A tryptophan on a helix, close to several acidic side chains, marks the site on this HEPN domain-containing protein where a nanobody is modelled to bind. All structures and outcomes here come from prediction, and none from measurement.

Target: MANRYADWFRQAEADLRHARHALEDGDFEWSCFAAQQAAEKALKAVFQKLGMEAWGHTLTALIGNLPPDARPTPDLIDCARTLDKHYIPTRYPNSFDTGAPTDFYTRQDAEQAIRCAEALLEFCRRQIG

Starting nanobody: DVQLVESGGGLVQPGGSLRLSCAASESTFSKYLMAWYRQGPGEQRELVAVISSKGNTFYADSVKGRFTISRDNAKNMVYLLMSNLRPEDTAVYYCNRIKASPWGQGTQVTVSS

Backbone model:
């Protein structure tokens, strides 16, 4: 329970760099995956900073468990929903995916995922100071 | 129903190595992100490694530097080479598509002296 929020946030920033590298390589599904991972770790950093346990396995669930005075704007919540479309099967029992996997990802999908992750990381950075 | 079959597990001493295999029967295998997960006794299933259709990889911090994920799209196979195994790597290992689909039976890896 030490102050590990800086480690979580550093990992989030690394995942965002991986997402941008994947975009440059044309690996759009991978880019979206990495962007989602970046945002998840950034939100976990906020929970660590606040001394709270992070419950939930989607970004929307994590945001919903933040205190009311720390919740992001509606636009950032929409970013979380967008990234949740790239939700991976959880390690938790009885979790279900969000539906049938898409077989195609576009550059626009990856670009949107990265912009959403960037916005969420910026929000999280302000929360942890 | 049976789309993914894991194999290659076993009992191994600490510091040893194992190579896990995942055979897929699906013709679109080459298009998917593929992943290895593991579940220890009484624990939740956790992501271990991911490989993209183009060969980009991701590893959980606990296995980075020790495990290598790879794929052979011509044979519809995914592999996990596990090196320098530790007792905490003991788990049932599963492969699956990211965002996917029913789980297979898995393959047991036990690291014990």
């Amino acid at each position: 329970m030490a102050n590990r929020y800086a480690d979580w946030f550093r990992q989030a920033e690394a995942d965002l760099r991986h997402a941008r590298h994947a975009l440059e390589d044309g690996d759009f599904e991978w880019s979206c995956f990495a962007a989602q991972q970046a945002a998840e770790k950034a939100l976990k950093a906020v929970f660590q900073k606040l001394g709270m346990e992070a419950w939930g396995h989607t970004l929307t669930a994590l945001i919903g468990n933040l205190p009311p005075d720390a919740r992001p704007t509606p636009d950032l919540i929409d970013c979380a929903r967008t990234l949740d479309k790239h939700y991976i099967p959880t390690r938790y029992p009885n979790s279900f995916d969000t539906g049938a996997p898409t077989d195609f990802y576009t550059r626009q999908d990856a670009e949107q995922a990265i912009r959403c992750a960037e916005a969420l990381l910026e929000f999280c950075r302000r929360q942890i100071g | 129903d049976v789309q993914l079959v894991e194999s290659g597990g076993g009992l191994v001493q600490p510091g040893g190595s194992l190579r896990l295999s995942c055979a897929a029967s699906e013709s679109t295998f080459s298009k998917y992100l593929m992943a290895w997960y593991r579940q220890g006794p009484g624990e939740q299933r956790e992501l271990v490694a991911v490989i993209s259709s183009k060969g980009n990889t991701f590893y959980a911090d606990s296995v980075k530097g020790r495990f290598t994920i790879s794929r052979d799209n011509a044979k519809n196979m995914v592999y996990l080479l596990m090196s320098n195994l530790r007792p905490e790597d003991t788990a049932v290992y599963y492969c699956n598509r990211i965002k996917a689909s029913p789980w297979g039976q898995g393959t047991q890896v036990t690291v014990s002296s």

Numbering runs sequentially along each chain, not by an antibody scheme. Mutations are always in the binder, and each variant is built on and compared with the reference, the best design so far.

## Variant 1

What do L33F in CDR1 and K99L in CDR3 do to the starting design?

Prediction: The variant ranks worse. Binder L33 lies against target E29, W30 and F33, while binder K99 hydrogen-bonds to the target's K85 backbone. Leucine cannot supply that bond and phenylalanine needs more room, but with no reliable pose the cause is uncertain.

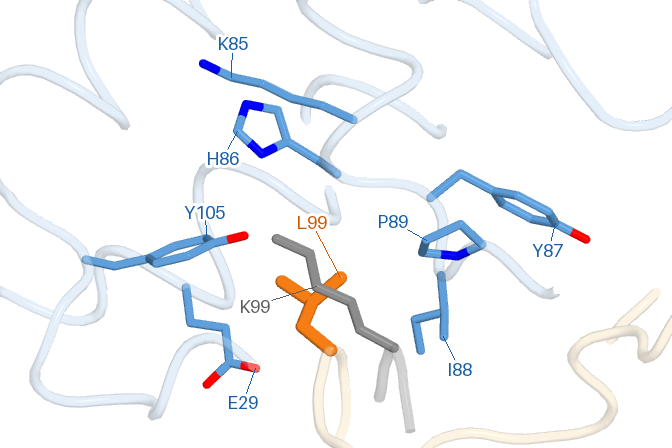
K99L near target K85, H86 and Y87, with the old side chain gray, the new one orange and target residues blue. These views use one predicted model apiece and draw its polar contacts as dashes; the text counts only contacts that most of the models share.

## Variant 2

How do N56E in CDR2 and I98R in CDR3 fare?

Prediction: The ranking hardly moves. Glutamate keeps asparagine's contact with target W30 but loses its hydrogen bond to D27. Arginine, replacing a barely engaged isoleucine, hydrogen-bonds to target Y105 and the H86 backbone. The pose shifts and packing on target F33 thins, so gains and losses may cancel.

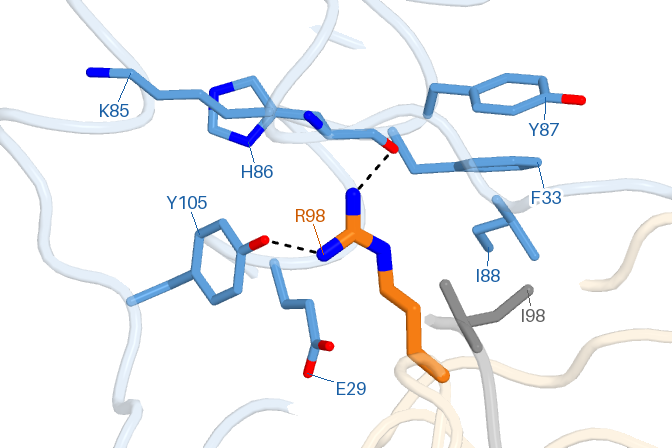
I98R near target E29, H86 and Y105.

## Variant 3

What follows from N56R with S101G in CDR3?

Prediction: This pair ranks better and becomes the reference. Where asparagine hydrogen-bonds to target D27, arginine forms salt bridges with D25 and D27 and rests on A22 and W30. Binder position 101 makes no lasting contact either way, so matching the acidic patch is the likelier explanation.

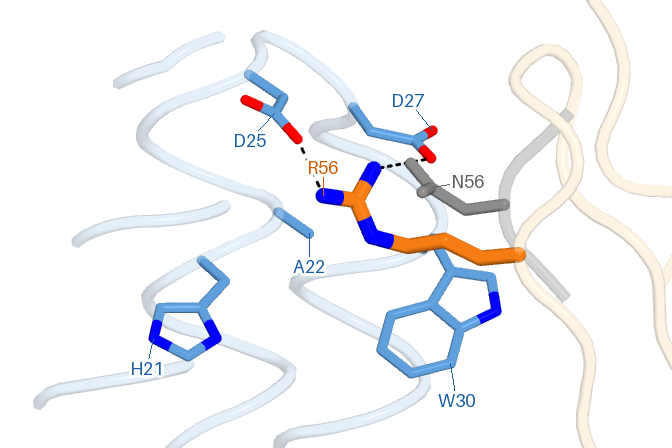
N56R near target D25, D27 and W30.

## Variant 4

What if CDR3 takes I98G and K99R?

Prediction: The variant ranks about the same. Glycine gives up isoleucine's packing on target F33 and Y87, while arginine, unlike the loosely placed lysine, lies against I88 and hydrogen-bonds to Y105. One change may offset the other.

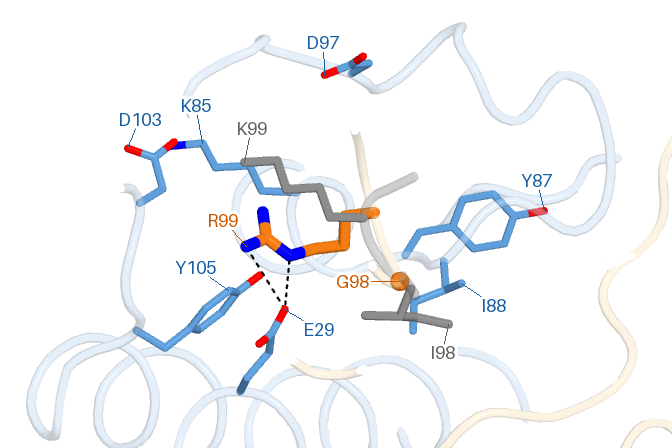
K99R and I98G near target Y87, I88 and Y105.

## Variant 5

How does the binder respond to Y32E in CDR1 with S52I and F58P in CDR2?

Prediction: It ranks far worse. In the reference, binder Y32 only grazes the target, but S52 hydrogen-bonds to target D27 beside W30, and binder F58 meets target F33. No dependable pose emerges, plausibly because the hydroxyl and the aromatic ring both go.

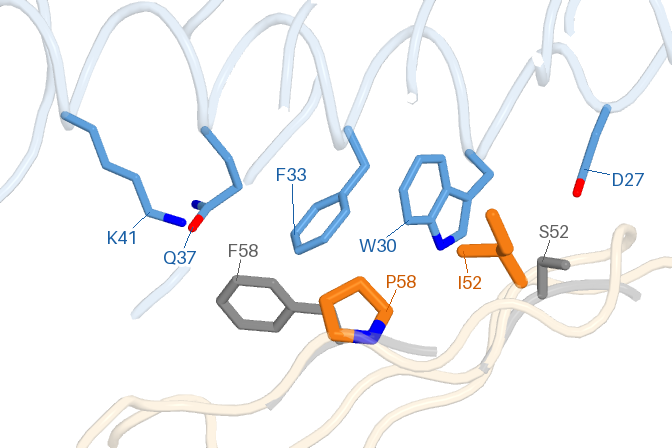
F58P and S52I, laid onto the earlier pose, near target D27, W30 and F33.

## Variant 6

Where do Y32N, S52P and the CDR3 mutation A100I lead?

Prediction: The result is far worse, with no trustworthy pose. Binder Y32 and A100 contribute little contact in the reference, so suspicion falls on proline, which lacks serine's hydroxyl for target D27 and constrains the backbone.

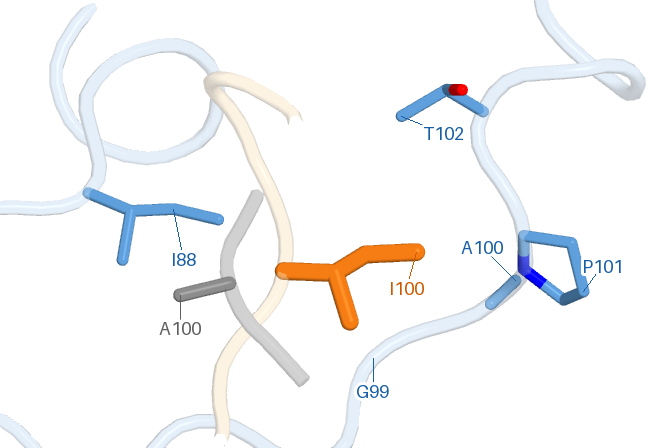
A100I near target I88 and P101.

## Variant 7

What comes of L33I, S52R and, in CDR3, R97L?

Prediction: These rank far worse and yield no convincing pose. Leucine cannot replace binder R97's salt bridge with target D103, arginine may overfill serine's place beside W30, and isoleucine branches where binder L33 meets target E29. Any of these could matter.

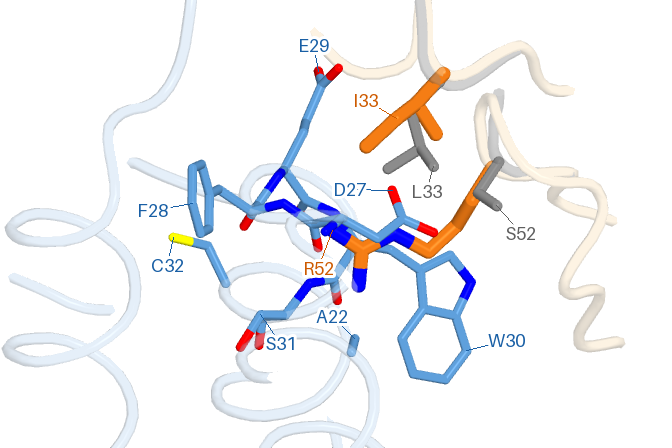
L33I and S52R, laid onto the earlier pose, near target D27, E29 and W30.

## Variant 8

How does L33F fare alongside S52N?

Prediction: The pair ranks worse. Phenylalanine keeps leucine's packing partners but loses its backbone hydrogen bond to target E29, and asparagine touches W30 without bonding to D27. The binder shifts, breaking its R97 salt bridge with target D103, perhaps to accommodate the larger side chains.

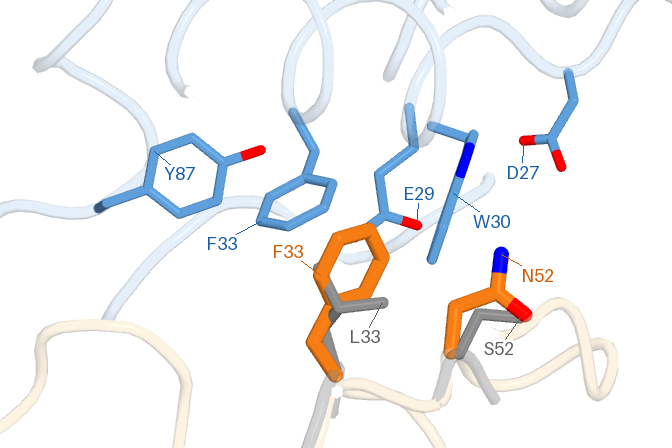
L33F and S52N near target D27, E29 and W30, with the old binder laid onto the new pose.

## Variant 9

What is the effect of V50D in CDR2 with R97K?

Prediction: The design ranks far worse, and its pose is unresolved. Binder V50 sits against target F33, an unfavorable setting for a charge. Lysine keeps the positive charge that pairs with target D103, making aspartate the stronger suspect.

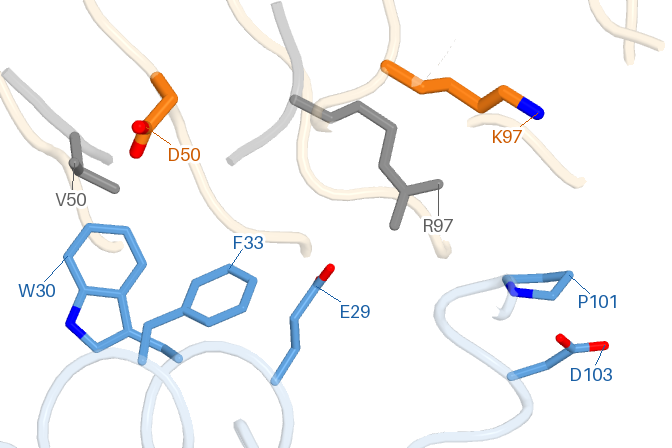
R97K and V50D near target F33 and D103.

## Variant 10

What happens with Y32E, S52G and the CDR2 mutation K54G?

Prediction: The variant ranks level with the reference. Binder position 32 remains peripheral, the glycines surrender contacts with target D27, and the pose shifts. The contacts do not explain why these losses cost so little, though glycine at 52 at least adds no bulk.

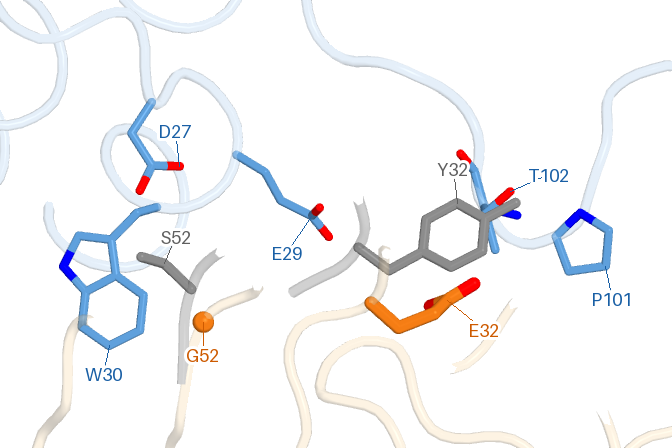
Y32E and S52G near target D27, W30 and T102.

## Variant 11

How do the aromatic mutations S52F and K54Y compare?

Prediction: They rank far worse, leaving no credible pose. Both original residues touch target D27. Phenylalanine cannot hydrogen-bond as serine does, and its ring probably crowds target W30.

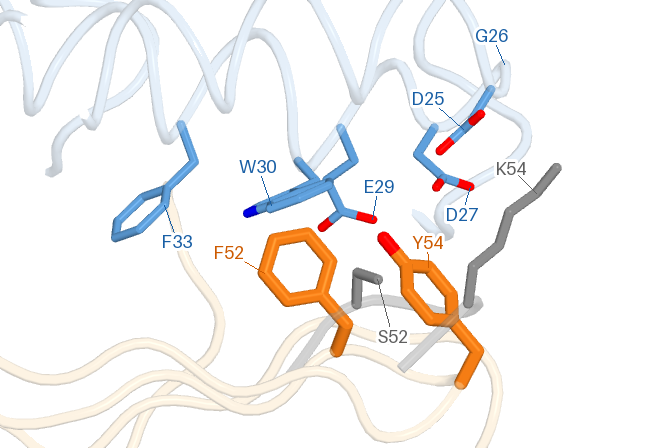
K54Y and S52F near target D27 and W30.

## Variant 12

And S52Y with A100E?

Prediction: Again the ranking is far worse, without a settled pose. Binder A100 has no persistent contact to lose. Tyrosine offers a hydroxyl, but on a ring that probably carries it too far out to take serine's place at target D27.

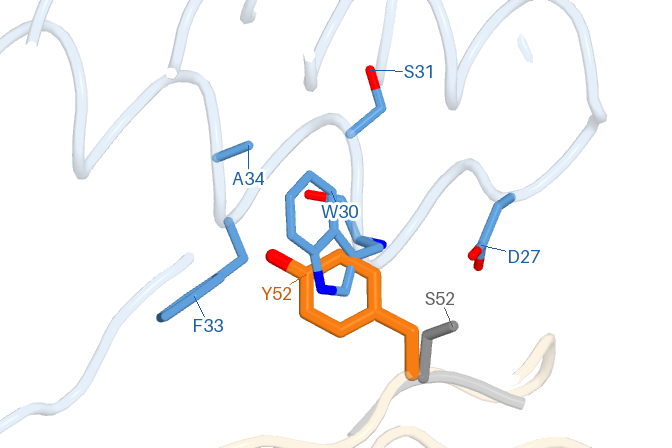
S52Y, laid onto the earlier pose, near target D27 and W30.

## Variant 13

What do L33M, R56Y and G101S do together?

Prediction: They rank better, and all are carried forward. Flexible methionine retains leucine's contacts with target E29 and W30, though not F33. Tyrosine trades arginine's salt bridges for a hydrogen bond to D25, still covering W30, and the restored serine stays out of contact. Binder framework residues Y37, Q39 and Q44 gain contacts with target Y92, N94 and P93, respectively. Better overall seating may explain the gain, which no single mutation can claim.

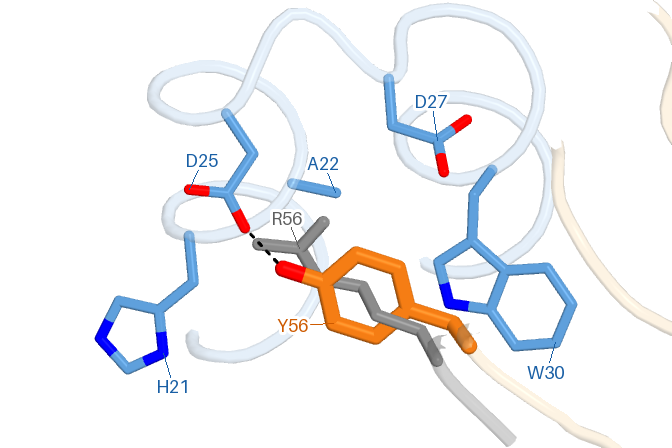
R56Y near target D25, D27 and W30.

## Variant 14

What results from M33H with K54G?

Prediction: The pair ranks far worse, and no pose is reliable. Binder M33 lies on target E29 and W30, and K54 now hydrogen-bonds to D25 and D27. Since variant 10 tolerates K54G, albeit in another background, the rigid, polar histidine is the likelier cause.

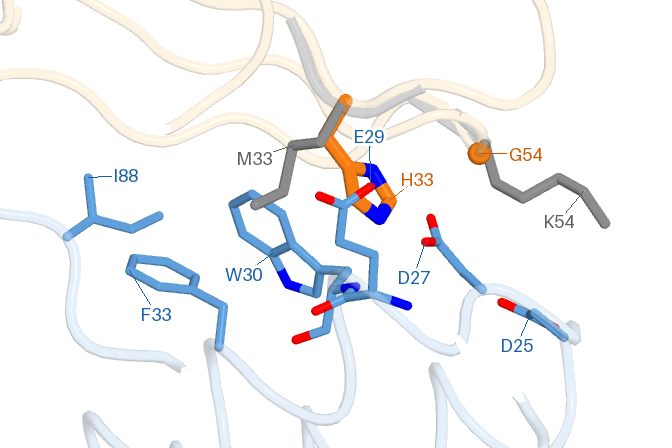
M33H and K54G, laid onto the earlier pose, near target D27, E29 and W30.

## Variant 15

How do K31R in CDR1 and S53P in CDR2 perform?

Prediction: The rank is essentially unchanged. Arginine rests on target F104 as lysine does, and proline, like serine, only brushes D27. Binder K99 loses its bond to target K85, at little apparent cost.

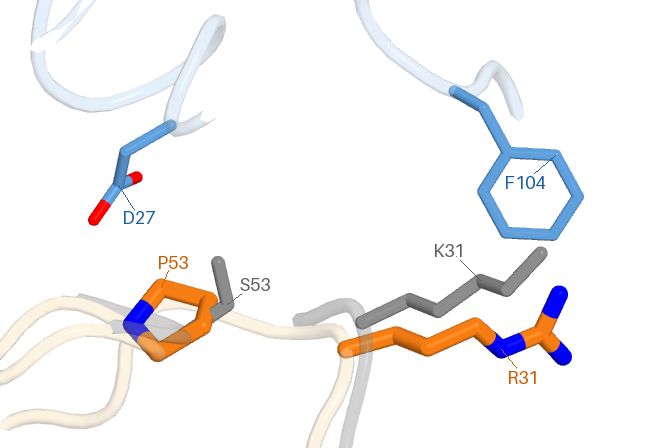
K31R and S53P near target F104 and D27.

## Variant 16

What about M33D, S52M and K99E?

Prediction: This combination ranks far worse and finds no dependable pose. Aspartate replaces methionine's packing with a negative charge beside target E29, and glutamate reverses the charge of the lysine bonded to target K85's backbone. Repulsion is plausible, as is crowding at binder position 52.

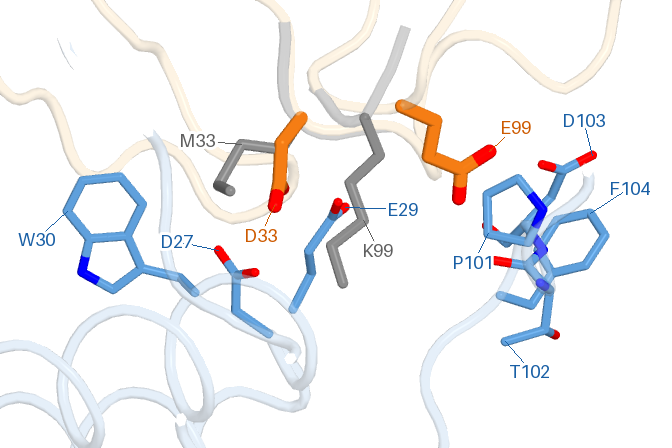
K99E and M33D, laid onto the earlier pose, near target E29, W30 and D103.

## Variant 17

What do Y56R and K99R bring?

Prediction: The variant ranks better and becomes the reference. Binder R56 exchanges tyrosine's hydrogen bond for salt bridges with target D25 and D27. Binder R99 leaves lysine's partner, target K85, for a salt bridge with E29 and hydrogen bonds to T98 and Y105. Both suit the acidic surface, though their shares cannot be separated.

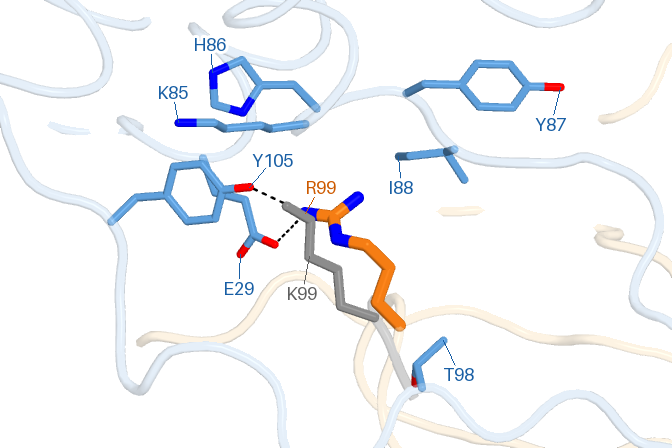
K99R near target E29, T98 and Y105.

## What the target favors

The best design is variant 17, carrying L33M, N56R and K99R relative to the start. It ranks far better than the starting nanobody, and its predicted interface is moderately confident.

Final nanobody: DVQLVESGGGLVQPGGSLRLSCAASESTFSKYMMAWYRQGPGEQRELVAVISSKGRTFYADSVKGRFTISRDNAKNMVYLLMSNLRPEDTAVYYCNRIRASPWGQGTQVTVSS

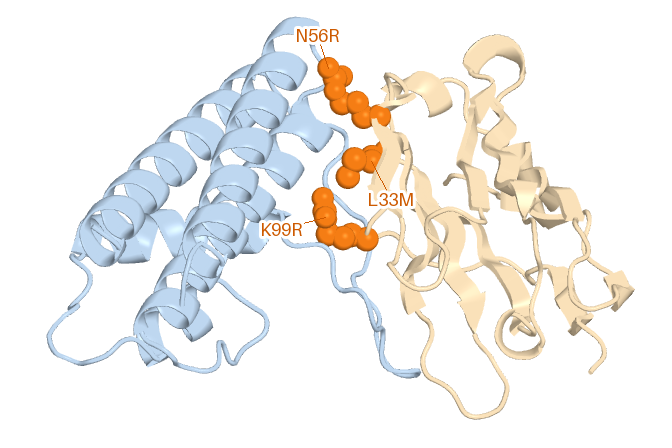
The whole final complex, with the target pale blue, the binder pale orange and side chains that differ from the start as orange spheres.

The predictions favor positive charge facing the target's acids: binder R56 at D25 and D27, and R99 at E29. Tyrosine is also accommodated at 56. Around target W30, they favor a flexible nonpolar residue at binder position 33, methionine or leucine, and a small one at 52, where serine also bonds to D27. Binder F58 covers target W30 and F33, R97 and I98 support the CDR3 contact, and the framework lies along target T90 to N94.

The predictions disfavor anything larger than serine at binder position 52, rings or acid at 33, and acid at 50 or 99. Because every variant combines mutations, these preferences remain inferences.